# Reading a minibinder interface, swap by swap

The target is a hydrogenase maturation protease from Campylobacterales.

Target sequence: MNKKQLAILSIGNILNKDEGIALYAGKYLESNYSLQPNVDIIYGGVEGMSLLNIFMEYEEVIVLDVVGMEETPGSMYQFPMSTFRGFSTDEDNDEMGVLGCLNLIEGKGNTLPKVSLLAIIPDTIEPKIGLSISILKPFEAYILMIVKTLEDKGISCEEKAEKQTLARVIESFSS

Starting minibinder sequence: MLRKEDRPDGPTTETLVEVEDGDHRERLLRVRIGGRVRFLLIAETRLGDEWPGRVEQLDEEAAAEAERLLAARRAER

Here is the predicted structure of the unmutated complex.
């Protein structure tokens, strides 16, 4: 069997301020850390068959995303993805997002990959590029949480000598 | 997850019990979204100024047991 072991899937929308946190986190990790063995980092906006292929090609997927819970903005949590199954409706699955793909795989009788969510609570979601000031300090802890999660799975995470700032990472998404 | 279109009323979150001991704390939450309920046990460990948490979903019976045990631990402090 030639299944890949692990992917990070960063989900979000950089056009809606704090809804972009996880996309920036994925890029920050890719830009500033050397991961050994290699871990594929896949950036959101993928839907349908592309997401389905990801969940079928990897033994484990770590999803990075925001979660709208009544918690302090910038709080961060590791969830088993099963936590959110049963909350979605057909309308929530119209775009074949993460939950929709997992439900489809299970409904077809296929073995699900191991999926966990490393979540962070957004402060402000509005049409704007960038992150709320309240998110800037928690962002550093979020990266360290991701790094720790990878290290607990046997992935060596070494900071690169030349690091990009978060500001540079945010700018990198502009064309 | 639980953002934009699936929050017309917003999820309701209630802390049932919380115990903090040094750099660690545990919180049992009830989360309601519409007519659905989930019980979450969150184990938090301090990281600098933040409290990243690991979440475990409990069914109703396990949540009741966790609430009893955590409340007893809180009372002993």
């Amino acid at each position: 069997m030639n299944k890949k072991q692990l992917a990070i899937l960063s989900i979000g929308n950089i056009l809606n301020k704090d809804e972009g946190i996880a996309l920036y986190a994925g890029k920050y990790l890719e830009s500033n850390y050397s991961l050994q063995p290699n871990v594929d980092i896949i950036y959101g906006g993928v839907e349908g068959m592309s997401l389905l292929n990801i969940f079928m090609e990897y033994e484990e997927v770590i999803v990075l995303d925001v979660v709208g819970m009544e918690e302090t903005p910038g709080s961060m949590y590791q969830f088993p993805m099963s936590t959110f199954r049963g909350f979605s409706t057909d309308e929530d699955n119209d775009e074949m997002g993460v939950l929709g793909c997992l439900n489809l795989i299970e409904g077809k009788g296929n073995t699900l990959p191991k999926v966990s969510l490393l979540a962070i609570i957004p402060d402000t979601i509005e049409p704007k590029i960038g992150l709320s000031i309240s998110i800037l300090k928690p962002f550093e802890a979020y990266i360290l949480m991701i790094v720790k999660t990878l290290e607990d799975k046997g992935i060596s995470c070494e900071e690169k000598a030349e690091k990009q700032t978060l500001a540079r990472v945010i700018e990198s998404f502009s064309s | 997850m639980l953002r934009k279109e699936d929050r017309p009323d917003g999820p309701t979150t209630e802390t049932l019990v919380e115990v903090e001991d040094g750099d660690h704390r545990e919180r049992l939450l009830r989360v309601r979204i519409g007519g659905r309920v989930r019980f979450l046990l969150i184990a938090e460990t301090r990281l600098g100024d933040e409290w990243p948490g690991r979440v475990e979903q409990l069914d109703e019976e396990a949540a009741a047991e966790a609430e009893r045990l955590l409340a007893a631990r809180r009372a002993e402090r």

All the structures and outcomes here are computed predictions, and none has been measured in an experiment.

## Along the binder's strands

If R38A were the only change to the starting binder, would binding stay the same? No, it is predicted to increase. The binder's R38, on its third strand, rests against the target's F87, and alanine keeps that contact. The aromatic ring plausibly prefers a small, nonpolar neighbor here to a long, charged one. This mutant becomes the incumbent, the best design so far and the base for further swaps.

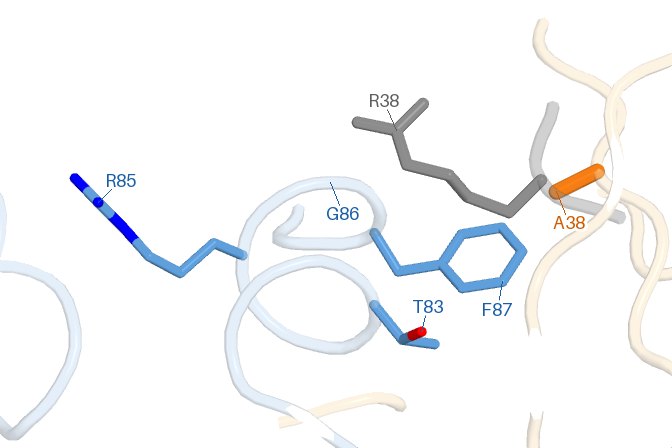
R38A is shown with the old side chain in gray, the new one in orange, and target residues T83, R85, G86 and F87 in blue. The close-ups each come from a single predicted structure, whose polar contacts are dashed; the text counts only contacts that most of the models share.

After T13Y+V55H, how well does the binder bind? Far less well than the incumbent, by prediction. The binder's T13 hydrogen-bonds through its backbone to target E70, while its V55 lies against target Y77, Q78 and F79 and pairs backbones with Q78. The mutant cannot be placed reliably on the target. A polar histidine may suit that aromatic patch poorly, or the tyrosine may be too bulky. Neither swap is kept.

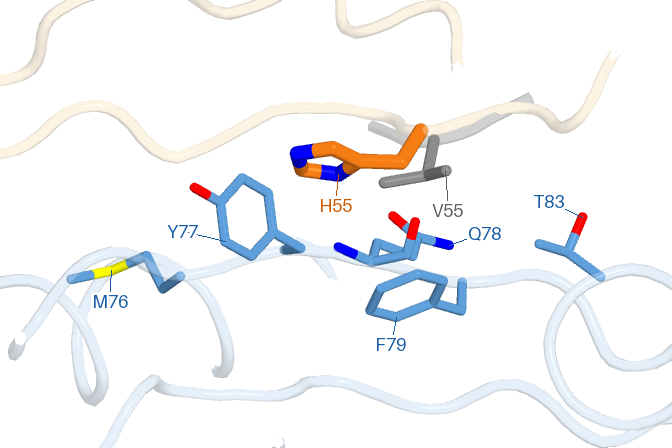
V55H is laid onto the earlier design's pose, beside target M76, Y77, Q78, F79 and T83.

So if I introduce G53N, does binding go down? Yes, predicted binding drops sharply. The binder's G53 makes backbone hydrogen bonds with target M76 and Q78, joining the fourth strand to a strand of the target. With asparagine, no dependable bound arrangement emerges. Glycine's lack of a side chain probably helps the strands fit together, and it stays.

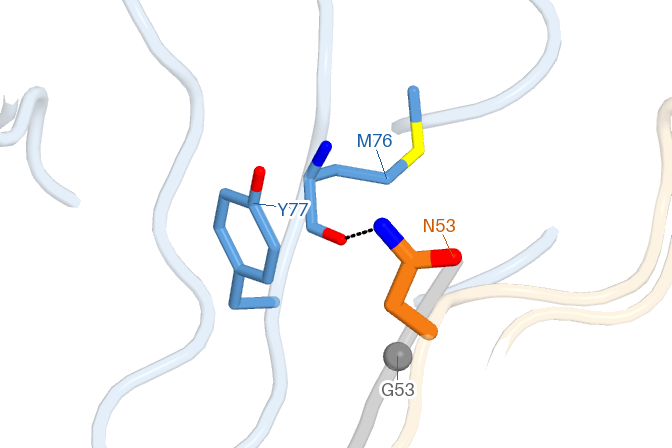
G53N is shown beside target M76 and Y77.

## The target's G68–E70 loop and the strand beyond

Which way does P11I shift affinity? Upward, in the prediction. The binder's P11, in a loop, only grazes target G68 and E70. Isoleucine settles against G68 and M69 and forms a backbone hydrogen bond with E70. Unlike proline, it has a backbone NH to donate, and its nonpolar side chain suits a methionine neighbor, so both features may help. P11I joins R38A in the incumbent.

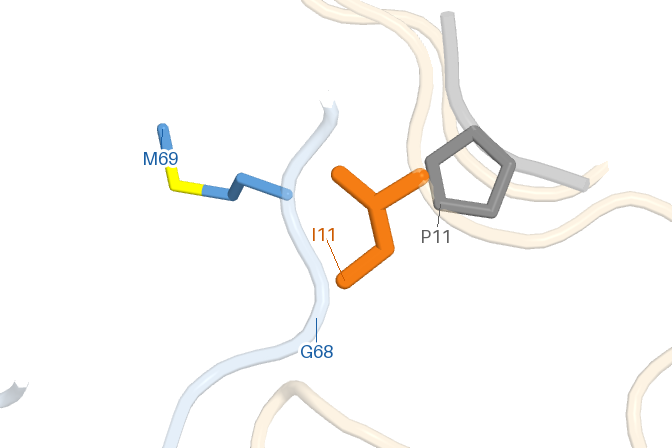
P11I is shown next to target G68 and M69.

Should I prioritize I42Y+Q57L when choosing which binders to make? No, its expected binding falls steeply. In the incumbent, I42 on the third strand touches target Y77, and Q57 on the fourth touches target T83. The mutant docks differently, with Y42 against target Q78 and L57 against target A141. The larger ring may not fit the old site, or leucine may favor another nonpolar surface, but the pair cannot tell us which.

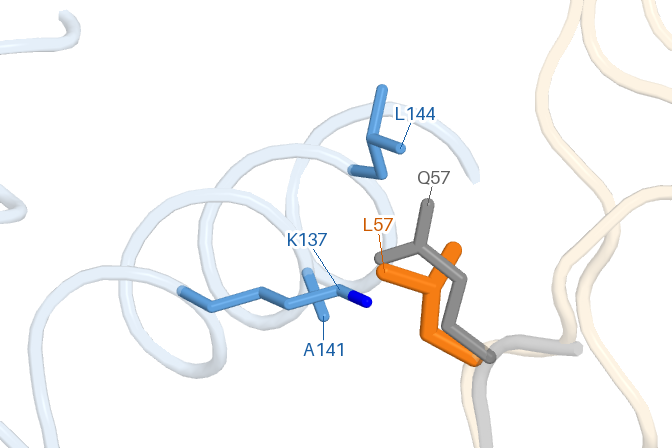
Q57L is shown near target K137, A141 and L144, with the old binder laid onto the new pose.

## The binder's loops and the F87 patch

If R3M were the only difference from the incumbent, would binding remain the same? Yes, it is predicted to stay about level. The binder's R3, in the N-terminal loop, only brushes target V66 and G68. Methionine finds no lasting partner, although the neighboring binder residue L2 now touches V66. There seems to be little to lose here, and the incumbent stands.

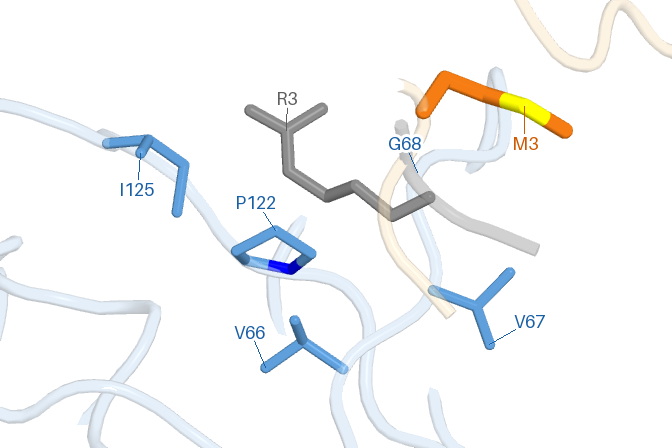
R3M is shown with target V66, V67, G68, P122 and I125.

How well does the binder bind after R36Y? About as well as before, according to the prediction. The binder's R36, on the third strand, hydrogen-bonds to the backbone of target G86, F87 and S88. Tyrosine leans on F87 instead, and binder R3 gains a salt bridge with target E19. These gains may offset the lost hydrogen bonds. The swap is not carried forward.

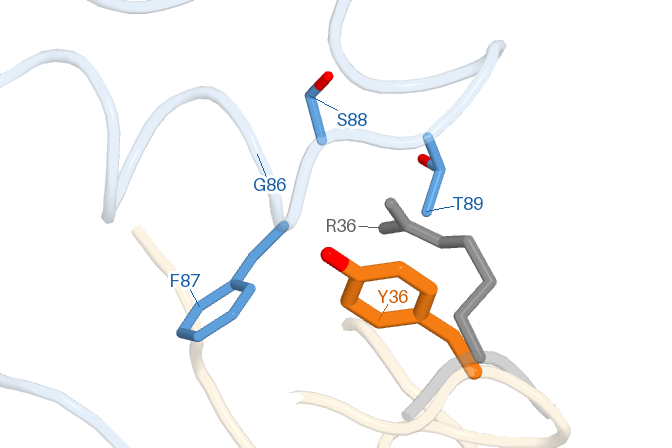
R36Y is shown beside target G86, F87, S88 and T89.

If I introduce E50G, does binding drop? No, modelled binding holds roughly steady. The binder's loop residue E50 lies against target M76, P138 and A141, whereas glycine hardly reaches A141. Binder L47 also loses its contact with A141. The lost contacts do not explain the level outcome, unless they contribute little. The incumbent keeps E50.

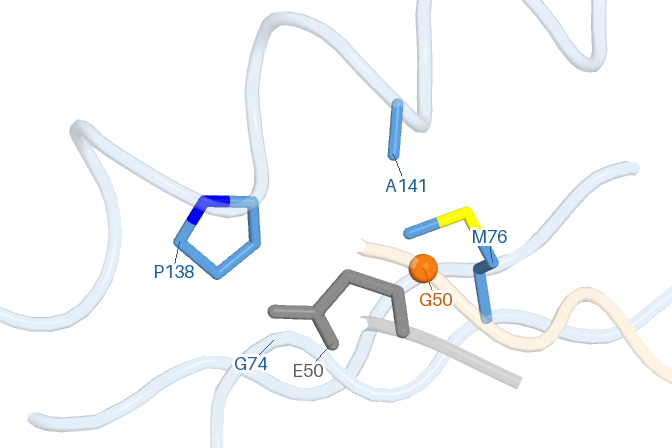
E50G is shown with target G74, M76, P138 and A141.

In which direction does K4D+L47P move affinity? Predicted affinity moves far downward. The binder's K4 has no regular target partner, while its L47 rests on A141 and L144 in a target helix. The mutant has no trustworthy pose from which to read new contacts. Proline could distort its loop, and aspartate could be repelled by nearby acidic target residues, so either might be responsible. Both are dropped.

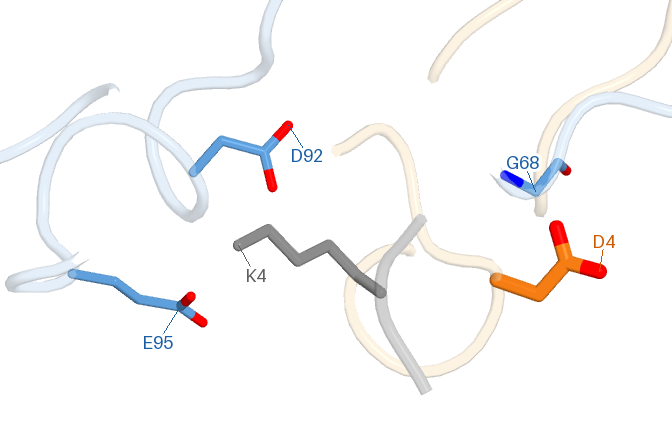
K4D is laid onto the earlier design's pose, near target G68, D92 and E95.

## Around the target's M69 and E70

Does I11N+L47Y deserve priority among binders to make? No, computed binding falls a long way. At binder position 47, tyrosine still touches target A141 and L144, as leucine does. Binder N11, however, only skims target G68 and E70, losing isoleucine's packing and backbone bond. Nearby, binder T12 lets go of target E70, and binder T13 trades its M69 contact and a hydrogen bond to the E70 backbone for packing against E70. These losses point toward I11N, though L47Y cannot be cleared.

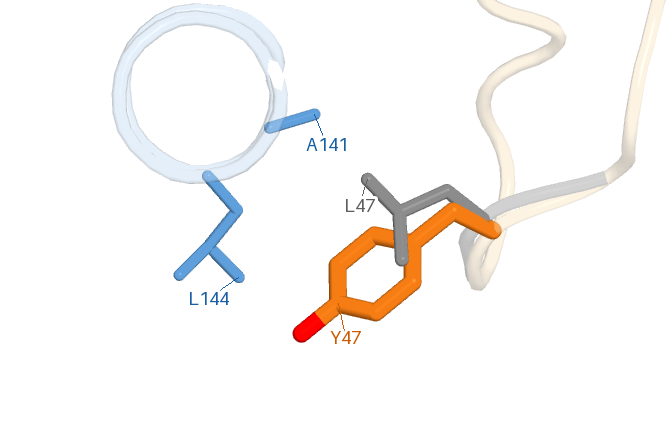
L47Y is shown against target A141 and L144.

Would binding remain the same if R7K+I11S were the only difference? No, it is expected to decrease. The binder's R7 touches and hydrogen-bonds to target T89 and forms a salt bridge with target E91, while lysine merely grazes target E70. Serine at binder position 11 holds no stable contact. Again, binder T12 loses target E70, and binder T13 loses target M69 and a bond to the E70 backbone. A small polar residue at 11 may loosen this whole stretch, although the lost arginine could matter too. The incumbent stays.

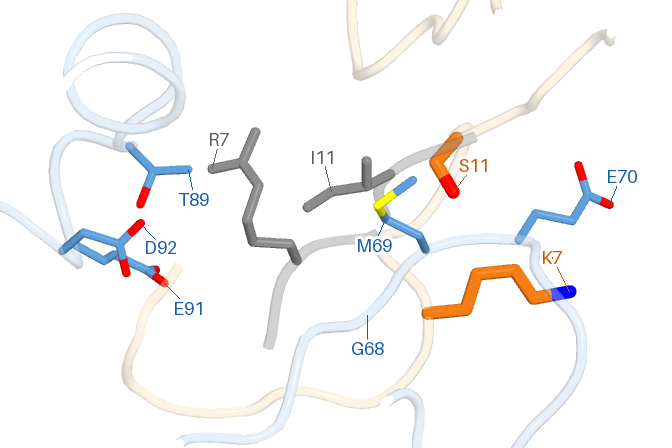
R7K+I11S is shown with target G68, M69, E70, T89, E91 and D92.

After G10Y+I33R, how well does the binder bind? Better than before, in the prediction. The binder's G10 has no consistent contact, but tyrosine spreads across target G68, M69 and E70. On the binder's second strand, R33 keeps isoleucine's contact with target F87, adding a hydrogen bond to its backbone and a salt bridge with target D92. Arginine suits such a site because its stem can pack while its charged tip pairs with an acid.

The pose also shifts. Binder K4 bonds to the backbone of target P122, binder R7 pairs with target E19, and binder T13 presses against target E70. Meanwhile, binder M1, T12 and L40 leave target F84, E70 and F87, respectively. Neither swap can claim the gain alone, and both enter the incumbent.

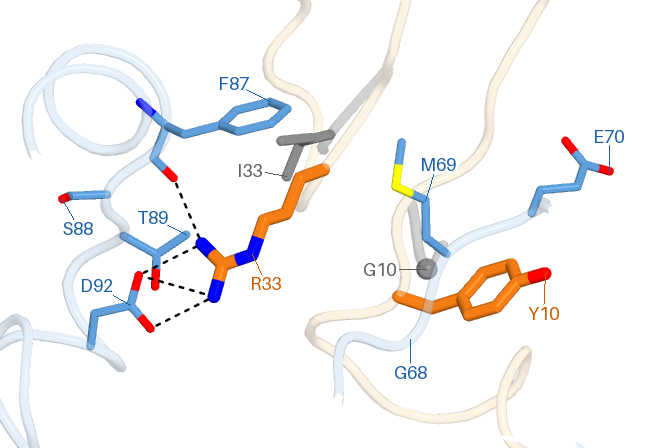
G10Y+I33R is shown with target G68, M69, E70, F87 and D92.

## Around the target's E71, M76 and Y77

So does binding go down if I introduce L2V+G53Q? Yes, it is predicted to drop heavily. Binder position 2 scarcely reaches target I125 with either side chain. Binder Q53 keeps the backbone bonds to target M76 and Q78 and adds packing and a hydrogen bond with Y77. Binder D49 gains contact with target K137, but binder V55 stops packing against Q78. These contacts do not readily explain so large a fall. Taken with G53N, it suggests that a side chain at 53 strains the strand pairing, though L2V is not tested alone. Neither swap is kept.

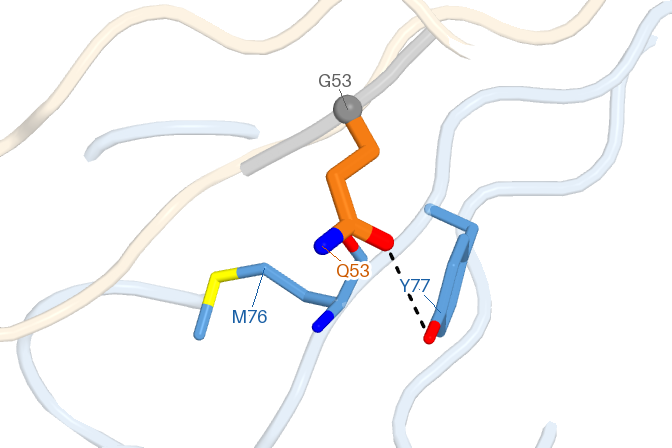
G53Q is shown beside target M76 and Y77.

Which way does T13I+P52L push affinity? Neither way, as predicted affinity is about unchanged. At binder position 13, isoleucine lies against target M69, E70 and E71 and retains its backbone bond to E70, but gives up threonine's other hydrogen bonds to E70 and E71. Binder L52 touches target M76 and M145, just as proline does.

Elsewhere, binder K4 gains target I125, and binder E44 bonds to target Y77 while approaching the like charge of E71. Binder L47 leaves target A141 and L144, and binder E50 leaves target M76. Gains and losses may cancel, and the incumbent is retained.

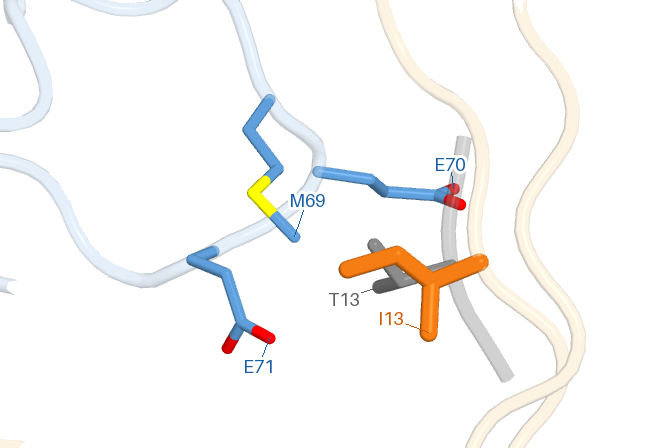
T13I is shown with target M69, E70 and E71.

Should I put I42R high on the list to make? No, modelled binding is much weaker. The binder's R42 still touches target Y77, as isoleucine does, and adds a hydrogen bond to the backbone of target M76. However, binder V55 loses its packing against target Q78. Fitting a long, charged side chain beside the paired strands probably costs more than the new bond returns. The earlier mutant containing I42Y is also consistent with limited room here.

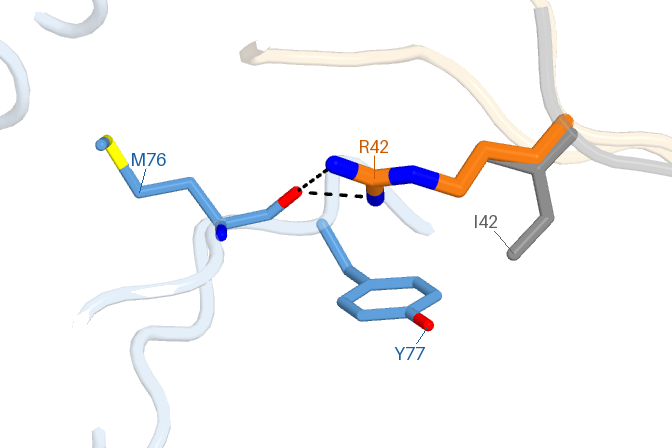
I42R is shown next to target M76 and Y77.

## The whole interface

The best design in the series carries G10Y+P11I+I33R+R38A. Its interface is confidently modelled, and it is predicted to bind far better than the starting binder.

Final sequence: MLRKEDRPDYITTETLVEVEDGDHRERLLRVRRGGRVAFLLIAETRLGDEWPGRVEQLDEEAAAEAERLLAARRAER

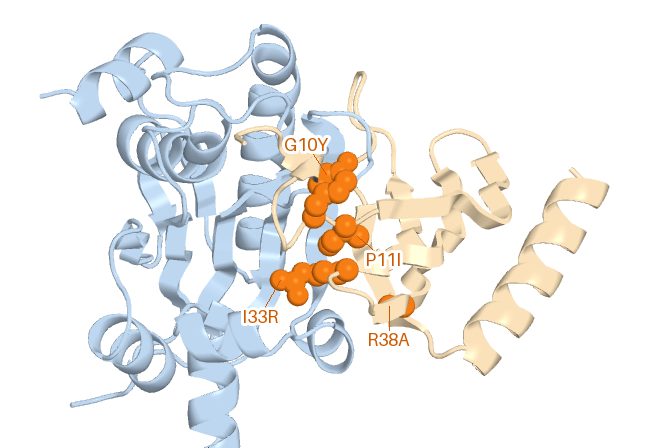
The final complex shows the target in pale blue and the binder in pale orange, with side chains that differ from the start as orange spheres.

The predictions favor a binder that pairs a strand closely with the target's M76–F79 segment, using glycine at binder position 53 and compact nonpolar residues at 42 and 55. Against the target's G68–E70 loop, they favor isoleucine at 11, with its backbone free to hydrogen-bond, and accept threonine or isoleucine at 13. Alanine at 38 suits target F87. Arginine at 33, reaching target F87 and D92, is favored together with tyrosine at 10 on the target loop.

Binder positions 3, 36, 50 and 52 appear tolerant of the swaps tried. The clearest things to avoid are a side chain at 53 and a large or charged residue at 42, even when they add hydrogen bonds. Proline at 11 is also disfavored. Paired swaps give less certain warnings against small polar residues at 11, tyrosine at 13, proline at 47 and histidine at 55.